Antibody design against an SH3 domain-containing protein

The target was an SH3 domain-containing protein from Pseudonocardiaceae, or possibly one domain of it.

Target sequence: MESSRIFAALGTVAAVLTWVNPPVAVAEPAGKEVPAAAACRQHAHSAKDPFNNGYPSKGSVPVRSAGPYADCRIDGYIDDSTRLHYHCYTTNDHGNTWTWVRVVGENIAGWVWDNNLKGNGSAVRC

Starting antibody Fv, with heavy (H:) and light (L:) chains each numbered sequentially: VH: QVQLLESGAELARPGASVKLSCKASGYTFTKSVLQWVRQRPGQGLEWIGAINPRTGETRYSQKFKGKATLTADTSSSTASMQLSSLASEDSAVYYCARLEPYDDYWGQGTSVTVSS VL: DIQMTQSPSSLSASLGGKVTITCKANQDIINEVAWYQHKPGKGPRLLIYYASSLGSGISSRFSGSGSGRDYSFSISNLEPEDAATYYCLQEEDAPWTFGGGTKLEIK

Here is the predicted structure of the unmutated complex.
Amino acid sequence: MESSRIFAALGTVAAVLTWVNPPVAVAEPAGKEVPAAAACRQHAHSAKDPFNNGYPSKGSVPVRSAGPYADCRIDGYIDDSTRLHYHCYTTNDHGNTWTWVRVVGENIAGWVWDNNLKGNGSAVRC
Amino acid sequence: QVQLLESGAELARPGASVKLSCKASGYTFTKSVLQWVRQRPGQGLEWIGAINPRTGETRYSQKFKGKATLTADTSSSTASMQLSSLASEDSAVYYCARLEPYDDYWGQGTSVTVSS
Amino acid sequence: DIQMTQSPSSLSASLGGKVTITCKANQDIINEVAWYQHKPGKGPRLLIYYASSLGSGISSRFSGSGSGRDYSFSISNLEPEDAATYYCLQEEDAPWTFGGGTKLEIK
Repeated sequence: MESSRIFAALGTVAAVLTWVNPPVAVAEPAGKEVPAAAACRQHAHSAKDPFNNGYPSKGSVPVRSAGPYADCRIDGYIDDSTRLHYHCYTTNDHGNTWTWVRVVGENIAGWVWDNNLKGNGSAVRC
Repeated sequence: QVQLLESGAELARPGASVKLSCKASGYTFTKSVLQWVRQRPGQGLEWIGAINPRTGETRYSQKFKGKATLTADTSSSTASMQLSSLASEDSAVYYCARLEPYDDYWGQGTSVTVSS
Repeated sequence: DIQMTQSPSSLSASLGGKVTITCKANQDIINEVAWYQHKPGKGPRLLIYYASSLGSGISSRFSGSGSGRDYSFSISNLEPEDAATYYCLQEEDAPWTFGGGTKLEIK
């Protein structure tokens, strides 16, 4: 039951597609004007924060490896029990700060909006 | 332009303390970590520690616990390192640095000489 | 703490040549290694970060490689200005640690 069940919820009735809801993603700043390719772009990062241990501040937080933008594809979800190693933070074109995180013990890494991280993410700019 | 301006050279006697400062400009002081590195004459680089100016949290190399104390004053955008109980082996050049993936920013170094 | 063993401690080489310096960590550091050049009277200069990525404005004569515990740094087409001491730095976990350094002399 770990797959997308949202499809089923849309079929209100007989021929029902049941969506498996992913954990509810917390709010992120919107990239309103932005299609994926033009707005979603990668930012440089590396492990430059000696205070690199962190946790998400919410129960379902999107991780986006392609760039620090809400329009970038979601590569996974993490929760407030997920131990992270931070690299550094960047400021995107909308003025929002995002931190590159690596999930300790898993192959999930990417950008997370700083307001979804305990302590507002990394202290070190990329 | 990011700049880190370190305090001037120090001459101290054994057993004394000195306080080195690192004045930051060209960026928001609370949005980056400052780190300290030293080099003794004829020796390699040694990482001393780091401070997060926003929270005051510090990390130290074990060798420098009890020797170095890092502080930051956000009102003046200045990080400081106090070196206590100075001995001749503390004679070195001390650097503050803001390390970034693209651009490292280093102070010019502060020479500390402990003369017996 | 993570320790970095850098080899060799000193090295002499001819102009136009190539040198390779190694660092070995006492545990896996997942490519979180930087390489620095340090000359007397100047602050250290970042050359390579994340094991193999060139720093800003750094010549491609400098290169890095490695994984796990074993990392290498090379300078090709040696120039007189390459005379310096070179350091690896692990950035996987605090306290961060430098290798012991390699003093490079150009003959």

All structures and binding outcomes here were predicted by computation, and none came from an experiment.

Round 1 combined H:Y102E in CDR-H3 with L:W96F in CDR-L3, and predicted binding was greatly improved. The starting antibody could not be placed reliably on the target. Now H:Glu102 rested against the target's Ala44, and L:Phe96 against its Lys48 and Pro50 (target residues carry no prefix). The smaller ring may have fitted this loop better, but neither mutation could be credited alone. The double mutant became the reference, the best design so far and the basis for further mutations.

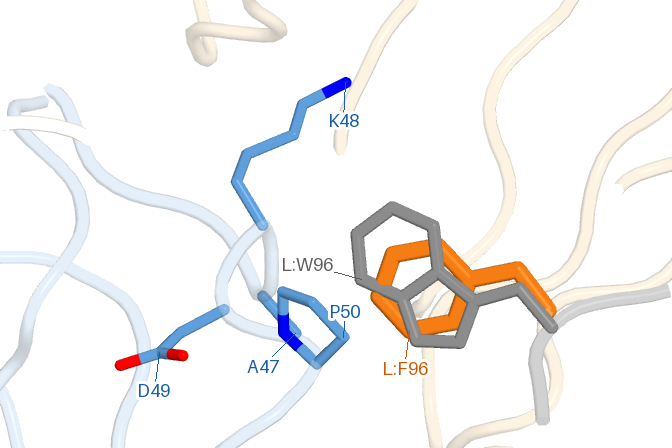
L:W96F beside Lys48 and Pro50, with the old side chain in gray, the new one in orange and target residues in blue. In every panel, a dashed line is a polar contact in that particular model; the description keeps to bonds found in a majority of the models.

Round 2 tried L:F96L, which was predicted to impair binding. Phenylalanine had lain against Lys48 and Pro50, whereas leucine made no lasting contact with the target. Hydrophobicity alone was apparently insufficient without the reach and flat face of a ring. L:Phe96 was kept.

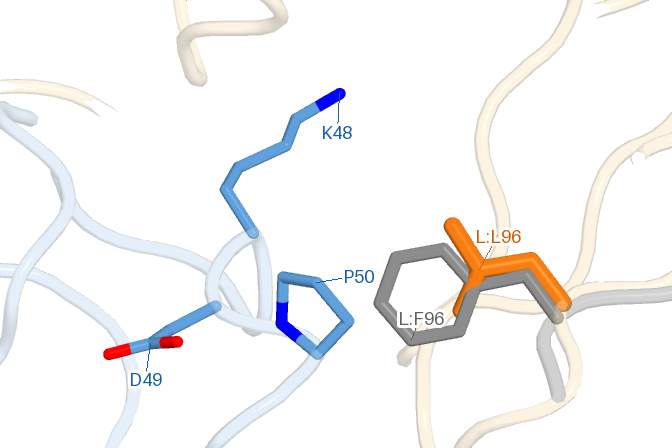
L:F96L with target Lys48, Asp49 and Pro50.

In round 3, L:F96Y underperformed the reference in silico. Tyrosine still touched Pro50 and added a hydrogen bond to the Asp49 backbone, but lost the packing against Lys48. Accommodating the hydroxyl may have displaced the ring, so a new hydrogen bond need not be a net gain.

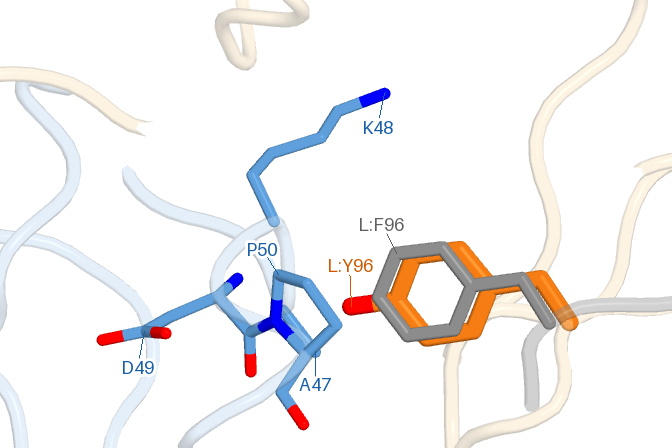
L:F96Y with target Ala47, Lys48, Asp49 and Pro50.

Round 4 tested L:F96I, predicted to be severely damaging. Like leucine, isoleucine lost hold of Lys48 and Pro50, and H:Glu100 also parted from Cys126. Its branching near the backbone may have made it an even poorer substitute for the ring. L:Phe96 again stayed.

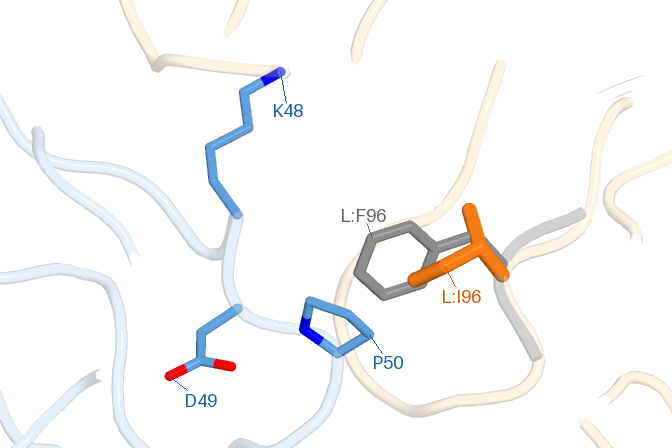
L:F96I with target Lys48, Asp49 and Pro50.

Round 5 introduced H:T58L in CDR-H2 and left predicted binding essentially unchanged. Both threonine and leucine only grazed Phe51, so the extra hydrophobic surface probably had little to bury itself against. The mutation was not kept.

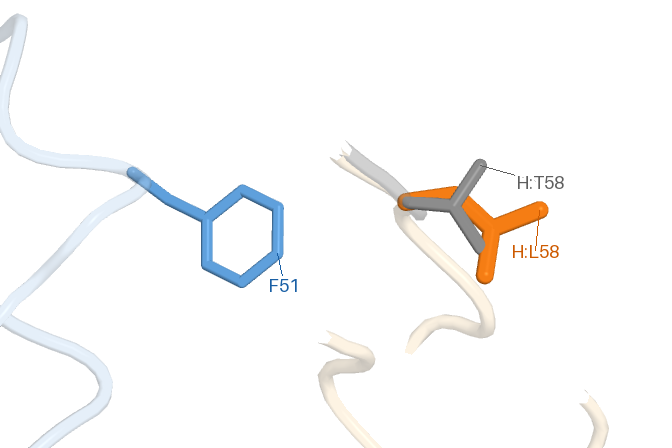
H:T58L with target Phe51.

With L:E91Y in round 6, predicted binding was reduced. This CDR-L3 glutamate had both packed against Lys48 and formed a salt bridge with it. Tyrosine contacted Ala47 and Lys48 and hydrogen-bonded to Ser46, but could not balance the lysine's charge, while CDR-H3 lost contacts with His45 and Cys126. The ion pair seemed worth more than the added packing, and L:Glu91 remained.

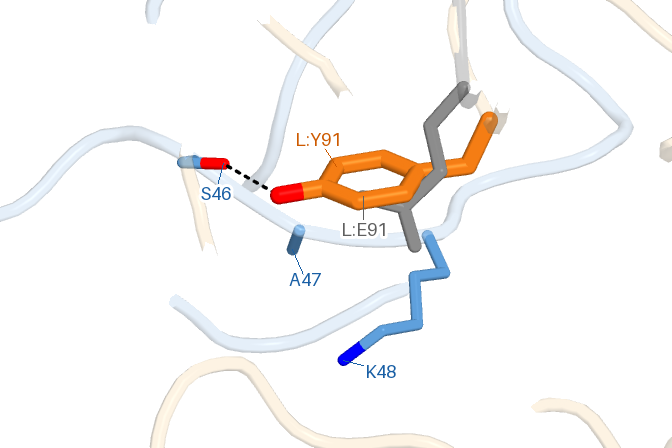
L:E91Y with target Ser46, Ala47 and Lys48.

Round 7 made L:Y50P in CDR-L2, which underperformed by a wide margin in silico. Tyrosine had leaned on Ser46 and His87, but proline had no persistent target contact. CDR-H3 also shifted, gaining interactions with Ser46 and Lys48 while losing Ala44, Cys88 and Cys126. Both the missing ring and proline's constraint on the backbone could have contributed. Tyrosine was retained.

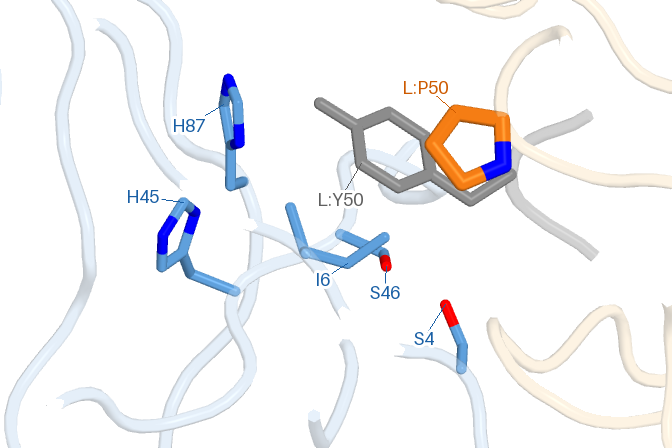
L:Y50P with target His45, Ser46 and His87.

Round 8 shortened a CDR-H3 side chain with H:E100D, and predicted binding was sharply reduced. Glutamate had packed against Cys126, whereas aspartate merely brushed Lys48 and Arg125, and L:Tyr50 lost His87. Since the charge was the same, the extra methylene of glutamate probably mattered for reach and packing. H:Glu100 stayed.

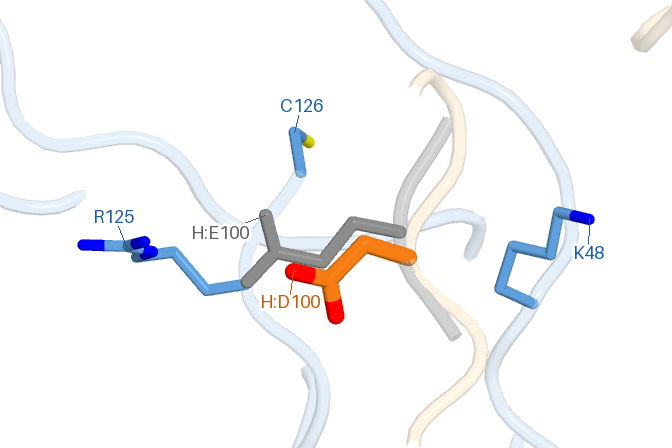
H:E100D with target Lys48, Arg125 and Cys126.

In round 9, L:E32Y in CDR-L1 was predicted to be damaging. Tyrosine preserved the packing against Ala47 and His87 and the hydrogen bond to His87, and also touched Ser46. However, it gave up glutamate's salt bridge with Arg102 and its hydrogen bond to the Ala47 backbone. New heavy-chain salt bridges did not make up the difference, suggesting that negative charge was useful at this particular spot. The reference stood.

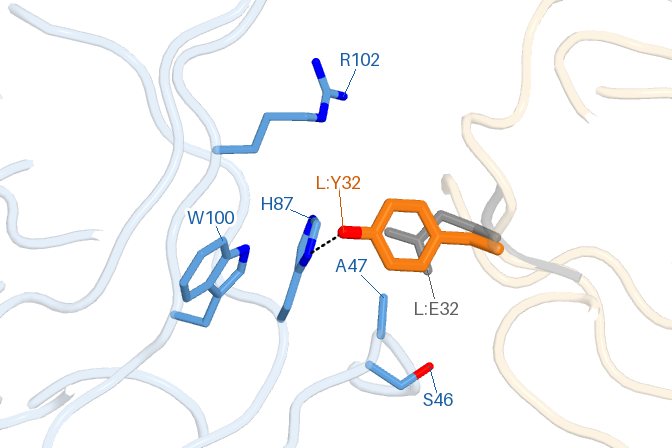
L:E32Y with target Ser46, Ala47, His87 and Arg102.

Round 10 placed H:S32R in CDR-H1 and was predicted to impair binding severely. The small serine had made only glancing contact with Ala123, Val124 and Arg125. Arginine pressed against Arg125, bringing like charges together where H:Arg98 was already close by. Repulsion and crowding plausibly explained why H:Lys31 lost its backbone hydrogen bond to Tyr89 and CDR-H3 lost His45 and Cys126. Serine was kept.

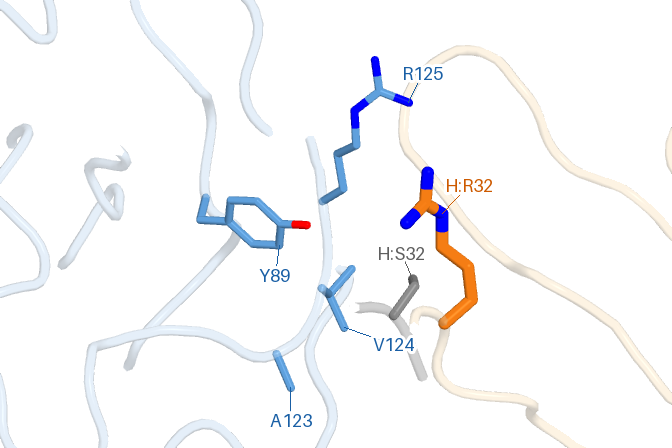
H:S32R with target Tyr89, Ala123, Val124 and Arg125.

Round 11 tested H:P101T in CDR-H3, which was predicted to be advantageous. Proline had packed against His45, Lys48, Cys88 and Cys126. Threonine packed against Ala44, His45 and Cys126, hydrogen-bonded to the Ser46 backbone, and formed a backbone-to-backbone hydrogen bond with Cys126. Unlike proline, it offers a hydroxyl and a backbone NH, which likely suited these exposed peptide groups. H:Glu100 also gained a backbone hydrogen bond to Lys48, although L:Tyr50 lost Ser46 and His87. This design became the reference.

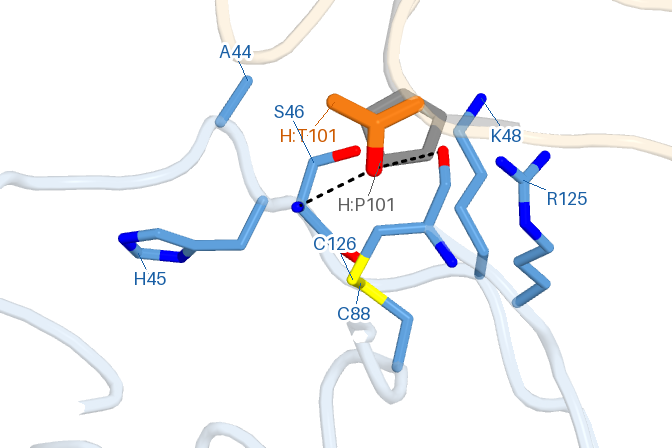
H:P101T with target Ala44, His45, Ser46 and Cys126.

In round 12, L:E32D outperformed the new reference in silico. With H:Thr101 present, L:Glu32 had no longer formed its salt bridge with Arg102. Aspartate restored it and kept the Ala47 packing and His87 interactions, giving up the hydrogen bond to the Ala47 backbone. H:Thr101 gained a further hydrogen bond to Ser46, while some heavy-chain contact with Pro50 was lost. The shorter acid apparently positioned its charge better, and it was carried forward.

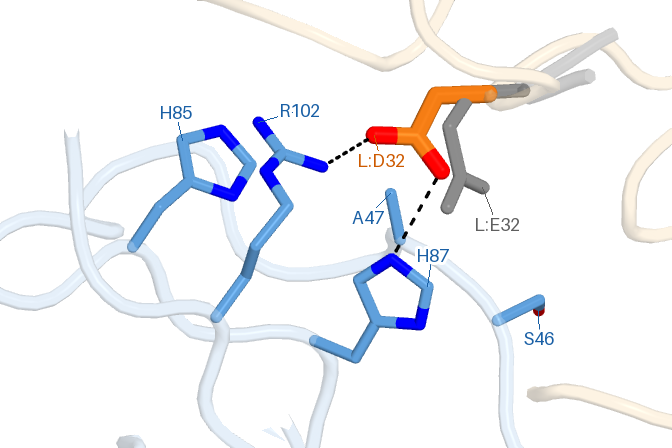
L:E32D with target Ala47, His87 and Arg102.

Round 13 tried L:D93L in CDR-L3, which was predicted to be tolerated. Aspartate's hydrogen bond to Asn52 disappeared and leucine found no stable partner, while neighboring L:Glu92 gained a hydrogen bond to His85. The lost bond was perhaps minor, or was offset by the new one. With no clear gain, the reference was unchanged.

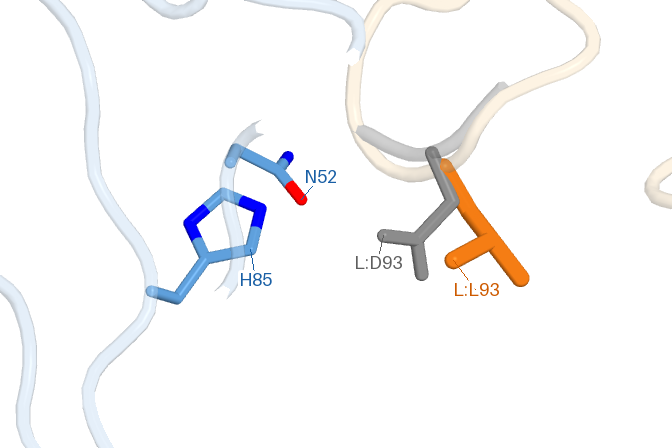
L:D93L with target Asn52 and His85.

Round 14 made L:D32L, and predicted binding was reduced. Leucine resembles aspartate in shape and still packed against Ala47 and His87, but it could neither hydrogen-bond to His87 nor pair with Arg102. L:Tyr49 and L:Tyr50 lost contacts too, although the heavy chain gained some at Pro50. Together with the tyrosine result, this pointed to a need for an acid here, and L:Asp32 remained.

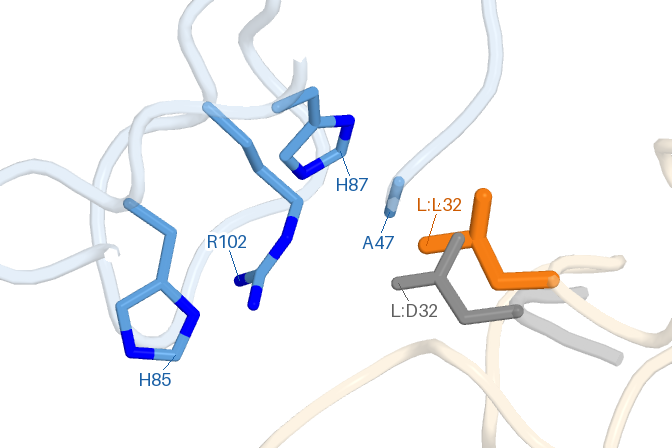
L:D32L with target Ala47, His87 and Arg102.

In round 15, L:E92N in CDR-L3 left predicted binding about the same. Asparagine kept the backbone hydrogen bond to Asn52 but lost glutamate's interactions with His85 and its salt bridge with Arg102. New contacts may have compensated, including a backbone hydrogen bond from L:Ile30 to Arg102. This salt bridge seemed more dispensable than that of L:Asp32, but the mutation was not adopted.

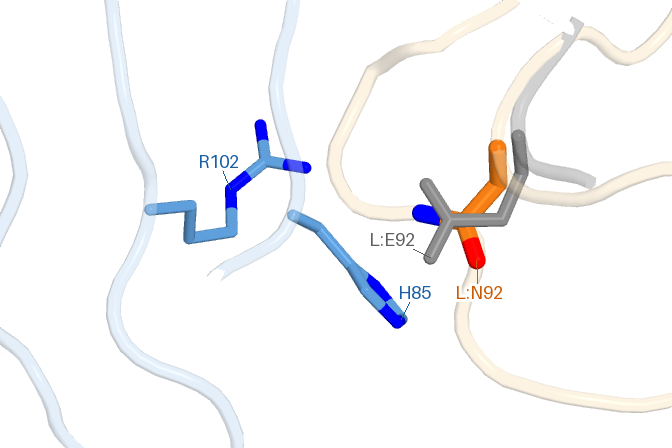
L:E92N with target His85 and Arg102.

Round 16 paired H:K31S in CDR-H1 with L:D93G, and together they were predicted to be tolerated. Serine preserved lysine's hydrogen bond to Tyr89, understandably, since it came from the backbone. Glycine lost aspartate's hydrogen bond to Asn52, while H:Ser32 gained one to the Arg125 backbone. Small opposing effects could not be excluded, and neither mutation was kept.

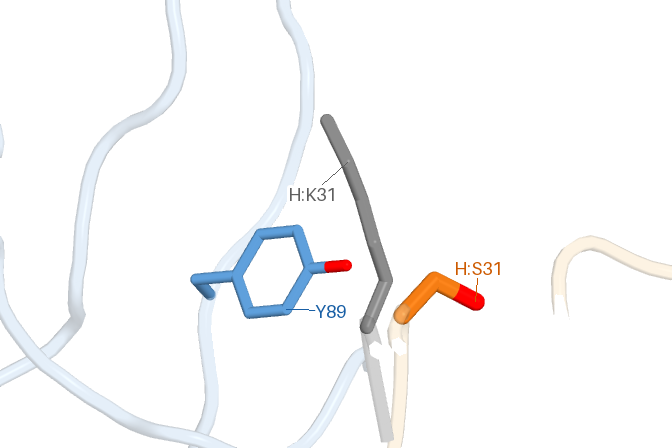
H:K31S with target Tyr89.

The best design overall was the one from round 12, carrying H:P101T, H:Y102E, L:E32D and L:W96F. It far outperformed the starting antibody in silico, and its interface was modelled with confidence.

Final sequence: VH: QVQLLESGAELARPGASVKLSCKASGYTFTKSVLQWVRQRPGQGLEWIGAINPRTGETRYSQKFKGKATLTADTSSSTASMQLSSLASEDSAVYYCARLETEDDYWGQGTSVTVSS VL: DIQMTQSPSSLSASLGGKVTITCKANQDIINDVAWYQHKPGKGPRLLIYYASSLGSGISSRFSGSGSGRDYSFSISNLEPEDAATYYCLQEEDAPFTFGGGTKLEIK

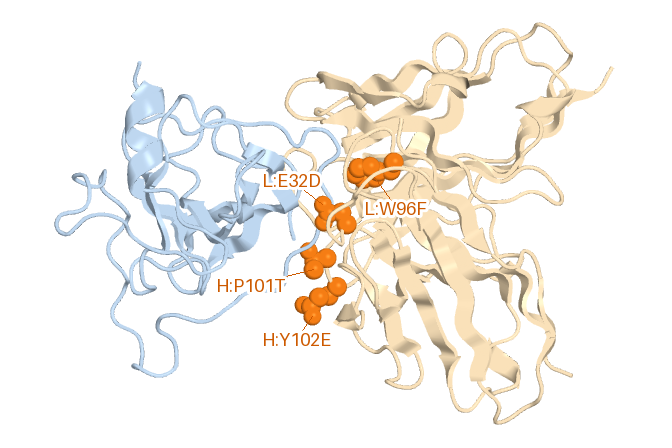
The final complex, with the target in pale blue, the antibody in pale orange and side chains that differ from the start as orange spheres.

The predictions favored a binder that held the target's Ala44 to Asn52 loop together with the strand residue His87, the nearby Arg102 and the terminal Cys126. At Lys48 and Pro50 they preferred a plain aromatic ring, L:Phe96, with an acid at L:91 to balance the lysine. At His87 and Arg102 they preferred a short acid, L:Asp32, with L:Tyr50 packing against His45 and His87. In CDR-H3 they favored the reach of H:Glu100 toward Cys126 and the hydrogen bonding of H:Thr101 with Ser46 and Cys126. H:Glu102 touched Ala44 but was never tested alone, and the packing of H:Val33 and H:Ala50 against Pro50 and Phe51 was not probed.

The predictions disfavored aliphatic residues or tyrosine at L:96, neutral replacements for the acids at L:32 and L:91, proline at L:50 or H:101, a shorter acid at H:100, and a bulky positive side chain facing Arg125. Positions H:31, H:58, L:92 and L:93 accepted the substitutions tried. Overall, the models favored side chains whose charge and length matched their particular partner, since the same glutamate-to-aspartate change helped at one position and was very costly at another.